Q: What chemical problem does this site pose for a binder?

A: The target, a PqqD family protein from Entotheonella, presents a strand beside helices, with hydrophobic side chains lying close to aspartates and a histidine. A binder has to cover the greasy surface while satisfying the polar groups around it. Structures and outcomes here are all computed, so each verdict reflects a prediction and not an experiment.

Q: The binder is a nanobody, and these are the sequences.

Target, possibly a single domain of the protein: MQTSLPRQVIPKTDVLFQPLNGESILLNLYTEQYYSLDDVGTRMWELFKAHGHVDTVIQHLLAVYNVEEGHLRRDLAVLIDHLVAAKLVTTEV

Starting nanobody: QVQLQESGGGLVQAGGSLRLSCAVSGISASEYDNYWYRQAPGKQRELVAIITKDGRTDYADSAKGRFTISRDNTKNTVYLQMDNLKPEDTAVYYCNAQPPYLHYWGQGTQVTVSS

Folding the sequences together gives this model.
């Protein structure tokens, strides 16, 4: 399913984040479900935690990665859909 | 919500068999690669078997010829059939699904193989 990008992505406070060698583990304390993020996903999570605003996160990612902006927006949309489905974030449009 | 839930573990004698199940909800198991991992006490988690979204399978050397990974798309469930079990197969077994960037894990099911 394809969705437009929300304006903000806000990590939920009841999600534990444990970085590990460039990757990370997320634990939803309410559901007790584990997830992991690869290296790029971890960077995206850290940027959402630090900034919240999707346009700001995109600017940071374009400065670090050699990627076309349209491609990055599609990748972020997919990740955000999974984060919402896993109840790890809330969003604002 | 997305959940992966393992079942079918237990105590079994060496030479016996178990079938593990991983019930997947919230995503389609057939859209991504699915994995079984295991972790024995004091050891690193190790890969056991893979089934790709295209249905191709592969196995760690320790599992080849004894274990079979499969997927039932109508039940949205991934299986690990384990035959000719050995005491060294004793571990917690985890199922795992790997969409890009964010990977889902089950909580694990204990398999104990007695000599």

Numbering runs sequentially along each chain, with no antibody scheme. Each variant puts replacements into the working design, the best nanobody so far. What does Y32K do, in CDR1?

A: Predicted affinity falls sharply. Y32 rests against the target's helical H82 and hydrogen bonds to it, whereas the lysine variant has no reliable binding pose. A flexible, charged chain may be a poor substitute for a ring here.

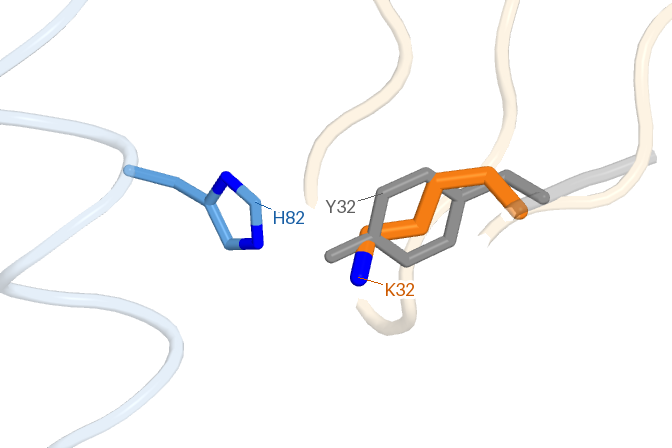
Y32K beside target H82, with the old side chain gray, the new one orange and target residues blue. The close-ups each come from a single predicted structure, whose polar contacts are dashed; some don't hold up in repeat predictions, and the text doesn't count them.

Q: What about Y101H, in CDR3?

A: It ranks better and becomes the working design. Y101 lies against target V40, G41, M44, D75 and L79, hydrogen bonds to D75 and pairs its backbone with D38. Histidine gives up M44 and L79 but keeps the rest, adding packing and another hydrogen bond at D38. A compact ring with two nitrogens plausibly suits a spot flanked by aspartates.

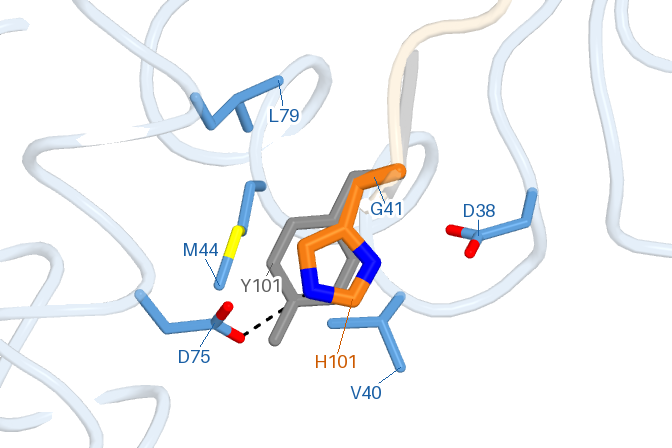
Y101H among target D38, V40, G41, M44, D75 and L79.

Q: And P100A, next door?

A: The predicted effect is negative, so proline stays. P100 has no consistent contact with the target, and alanine only grazes target V78 and H82. The cost may come from losing proline's restraint on the loop.

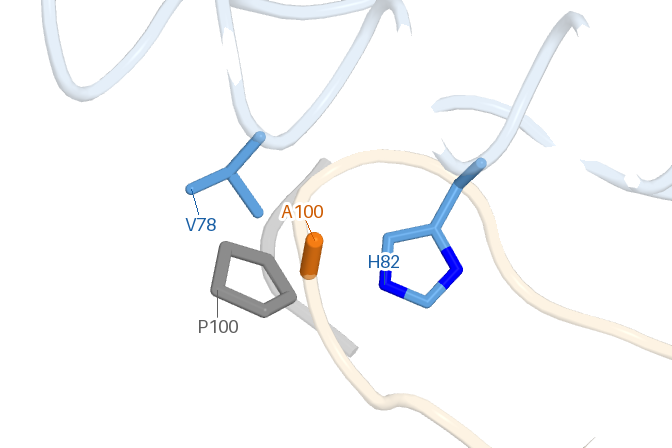
P100A near target V78 and H82.

Q: How does P99V fare?

A: It ranks about level and is not kept. Valine leans on target H82 just as proline does. Binder H101 gains target M44, but Y32 loses its hydrogen bond to target H82, and L102 lets go of target L83 and L88. These shifts may roughly cancel.

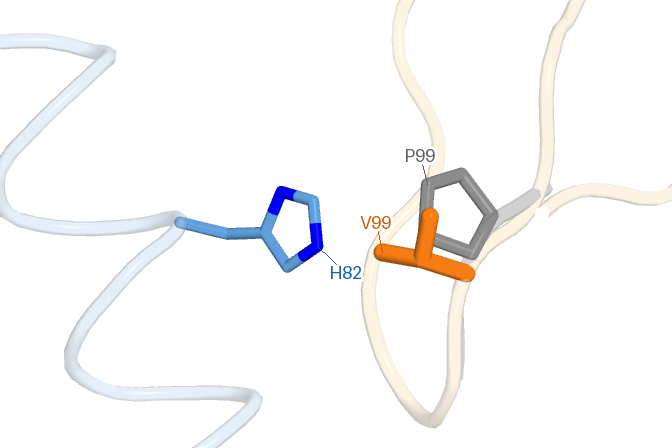
P99V beside target H82.

Q: What happens with H101I?

A: The calculation strongly disfavors it. Histidine hydrogen bonds to target D38 and D75, while isoleucine yields no dependable pose. Both tyrosine and histidine offer a flat ring and a hydrogen bond donor, so the position probably needs more than hydrophobic bulk.

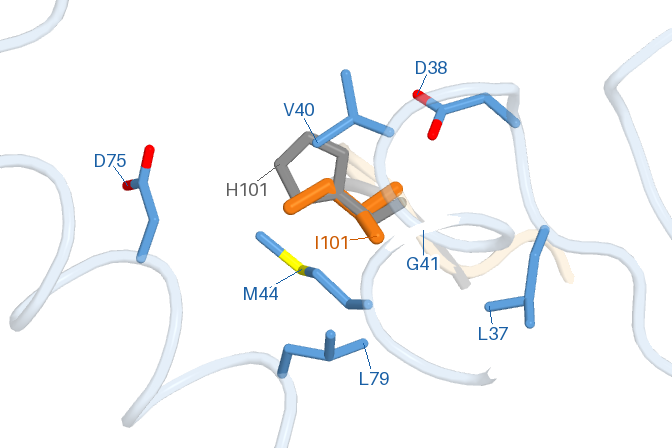
H101I among target L37, D38, V40, G41, M44, D75 and L79.

Q: What if P99V and P100A come together?

A: Predicted affinity rises, and both enter the working design. V99 holds proline's contact with target H82, and A100 now settles against target V78. Binder H101 picks up target M44 and H103 packs against target S36, although the Y32 hydrogen bond and L102's contact with target L88 disappear. Neither replacement helps alone, so the gain belongs to the pair. Removing both prolines may let the loop seat differently.

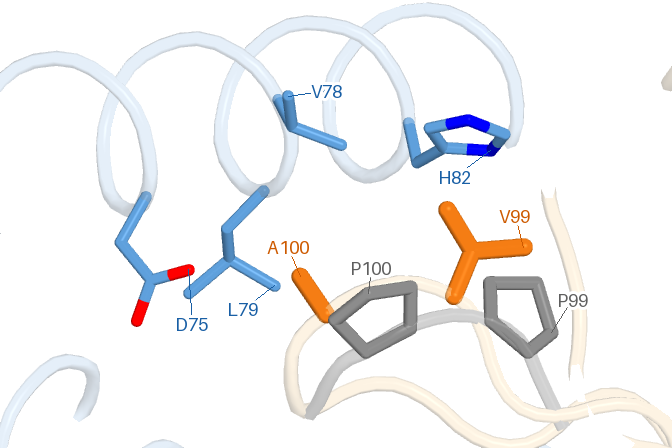
P99V and P100A near target D75, V78, L79 and H82.

Q: What does L102Y do, further along CDR3?

A: It ranks far worse. L102 nestles against target L37, H82 and L83, where strand meets helix, and tyrosine leaves the complex without a trustworthy pose. A longer side chain with a polar tip may fit badly in this largely nonpolar spot.

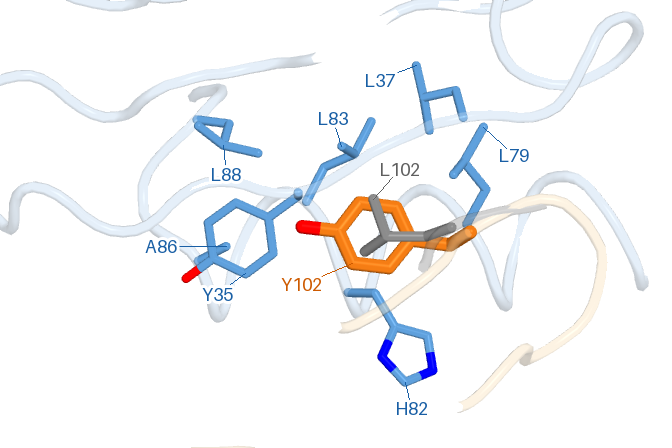
L102Y among target Y35, L37, L79, H82, L83, A86 and L88.

Q: And Y104S?

A: Predicted affinity falls. Y104 spans target Y35 and H82, hydrogen bonding to the latter, but serine touches only Y35. The binder's framework residue W105 gains a backbone hydrogen bond with target Y34, which apparently cannot repay the loss.

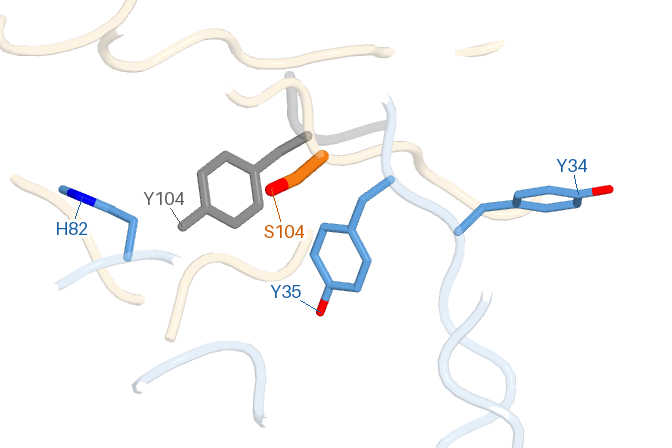
Y104S near target Y34, Y35 and H82.

Q: How about I27V in CDR1 together with A100H?

A: The calculation disfavors the pair, and neither is kept. I27 brushes target H82, while valine makes no lasting contact. H100 retains alanine's contact with target V78 and adds a hydrogen bond to D75, but binder Y104 stops packing against target H82. The larger residue may unsettle the loop, though this variant cannot separate the two replacements.

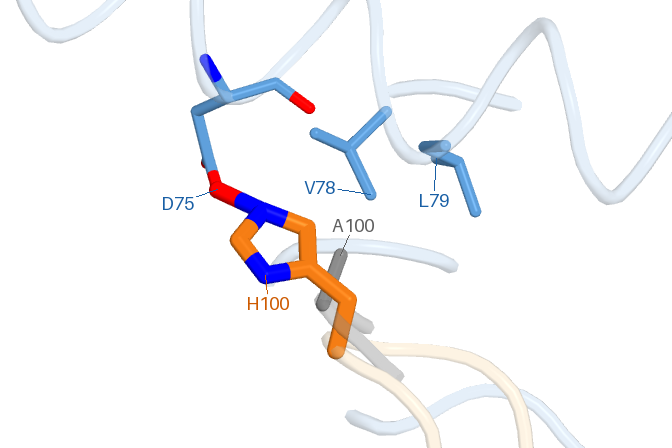
A100H near target D75, V78 and L79.

Q: What comes of Y104H?

A: It ranks worse. Like serine, histidine keeps target Y35 but loses both the packing and the hydrogen bond at H82. A ring alone seems insufficient, and tyrosine's length and hydroxyl probably let it bridge strand and helix.

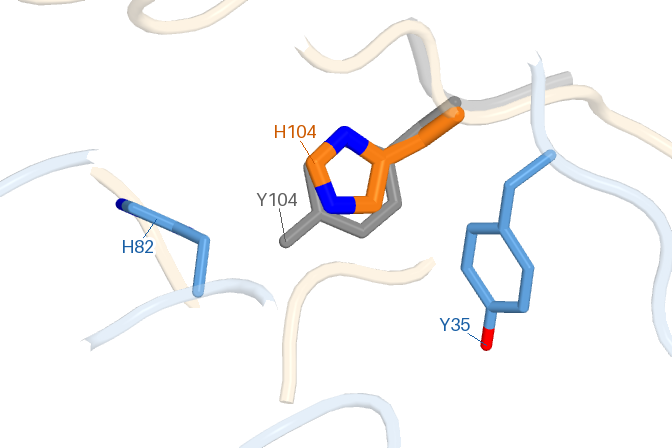
Y104H near target Y35 and H82.

Q: What is the effect of Q98E, in CDR3?

A: The predicted effect is positive, and E98 joins the working design. Glutamine only skims the target's loop residue D38, and glutamate puts a negative charge close to that aspartate. Like charges ordinarily repel, so the contacts do not explain the gain.

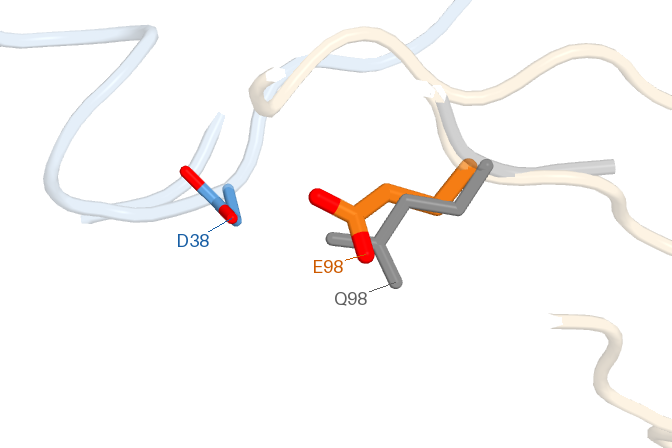
Q98E beside target D38.

Q: And H103K combined with Y104L?

A: Predicted affinity falls steeply. K103 keeps the backbone hydrogen bond with target S36 but loses histidine's packing there, and L104 holds target Y35 while losing H82. The whole pose shifts: binder E98 and A100 leave target D38 and V78, while Y32 engages target H82 and W105 hydrogen bonds to target Q33. Losing the tyrosine bridge probably contributes, but neither replacement is tested alone.

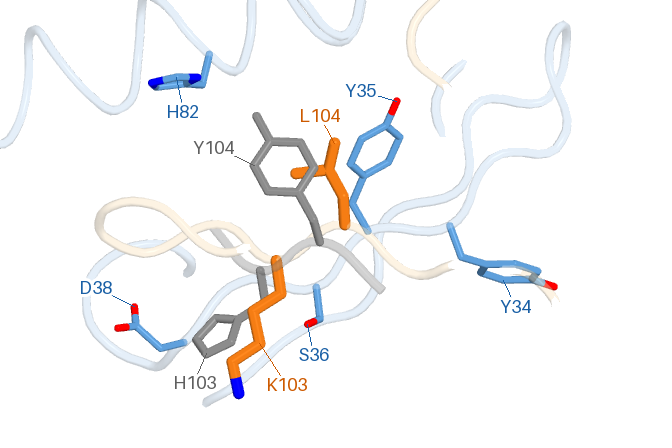
H103K and Y104L near target Y34, Y35, S36, D38 and H82.

Q: What does I27V do by itself?

A: Predicted affinity is essentially unchanged, and isoleucine stays. Either side chain makes only glancing contact with target H82. This suggests that A100H causes the earlier pair's decline, although the working design has since gained E98.

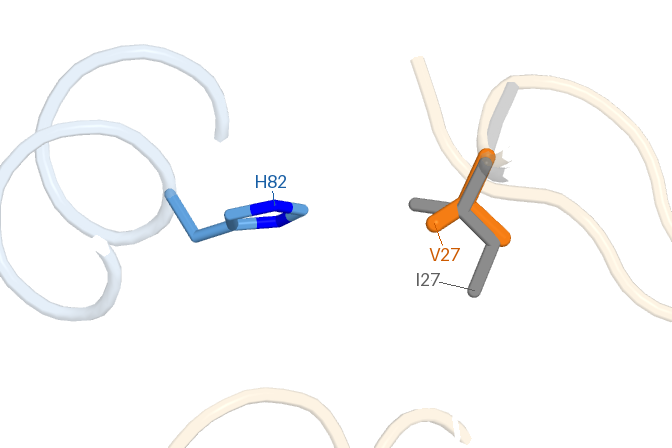
I27V near target H82.

Q: How do E98P and L102F fare together?

A: They rank worse and are set aside. Proline removes the charge near target D38 and makes no regular contact. F102 keeps leucine's contacts with target Y35, L37, H82 and L83 and adds L79 and L88, yet binder A100 loses target V78 and L79, and H101 loses target M44. A ring can apparently fit at 102, which hints that tyrosine's hydroxyl is a liability. Either replacement could be responsible for the decline.

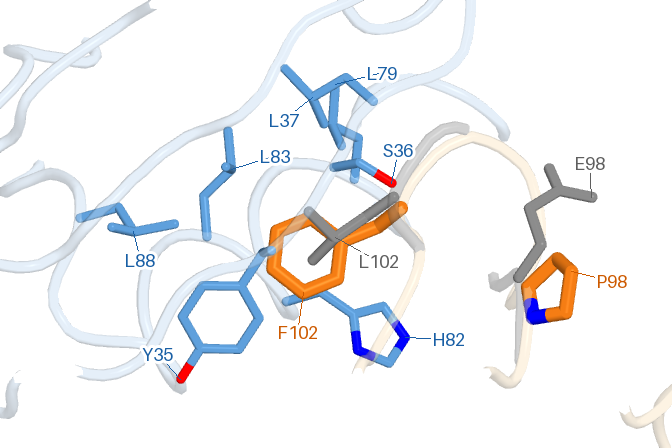
E98P and L102F with target Y35, S36, L37, L79, H82, L83 and L88.

Q: What about H103V?

A: The calculation disfavors it. Valine preserves both the backbone hydrogen bond and the packing at target S36, and binder W105 adds a contact with that serine. The contacts leave the preference for histidine unexplained.

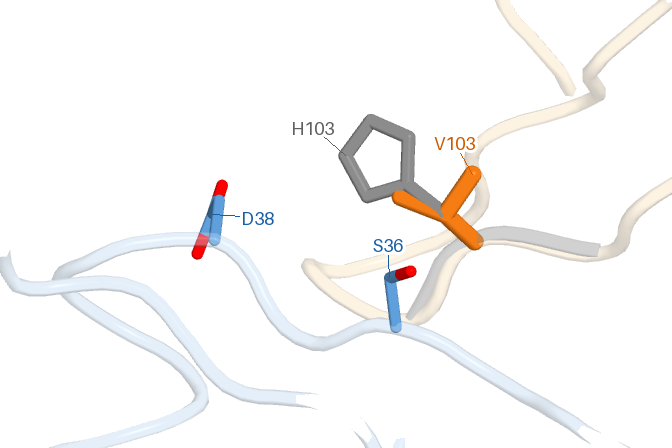
H103V near target S36 and D38.

Q: And S30D, in CDR1?

A: The predicted effect is neutral, and serine is retained. Neither residue touches the target consistently, so the new charge probably has little to act on.

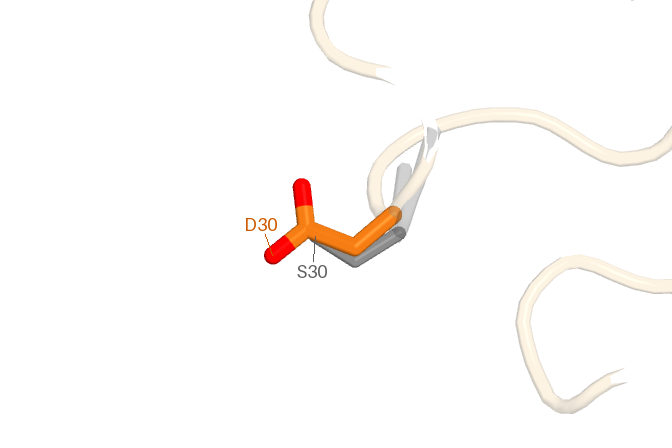
S30D, with no target residue close enough to be drawn.

Q: Which design comes out best overall?

A: The one carrying Q98E, P99V, P100A and Y101H, all in CDR3. It ranks far better than the starting nanobody, and its interface is predicted with confidence.

Its sequence is: QVQLQESGGGLVQAGGSLRLSCAVSGISASEYDNYWYRQAPGKQRELVAIITKDGRTDYADSAKGRFTISRDNTKNTVYLQMDNLKPEDTAVYYCNAEVAHLHYWGQGTQVTVSS

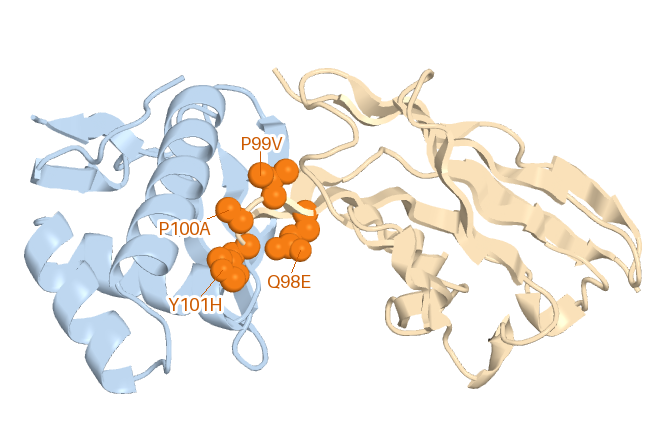
The whole final complex, with the target pale blue, the binder pale orange and side chains that differ from the start as orange spheres.

Q: So what does this target want from a binder?

A: The predictions favor a CDR3 that runs along the target's strand and lays its side chains onto the helices. The backbones of binder H101 and H103 hydrogen bond with target D38 and S36, and framework W105 rests on target Y34 and Y35 while hydrogen bonding to S36.

At binder position 101 they favor a compact polar ring, histidine, that can bond to both target D38 and D75. Position 102 suits a nonpolar side chain, with leucine filling the space among target Y35, L37, H82 and L83. Position 104 prefers tyrosine, reaching from target Y35 to H82. Valine at 99 and alanine at 100 are favored as a pair, covering target H82, V78 and L79. Glutamate at 98 and histidine at 103 are also preferred, for reasons the contacts leave open.

The predictions argue against lysine at binder position 32, isoleucine at 101, tyrosine at 102, shorter side chains at 104 and probably histidine at 100. Extra contacts alone are a poor guide, since several variants gain some and still rank worse.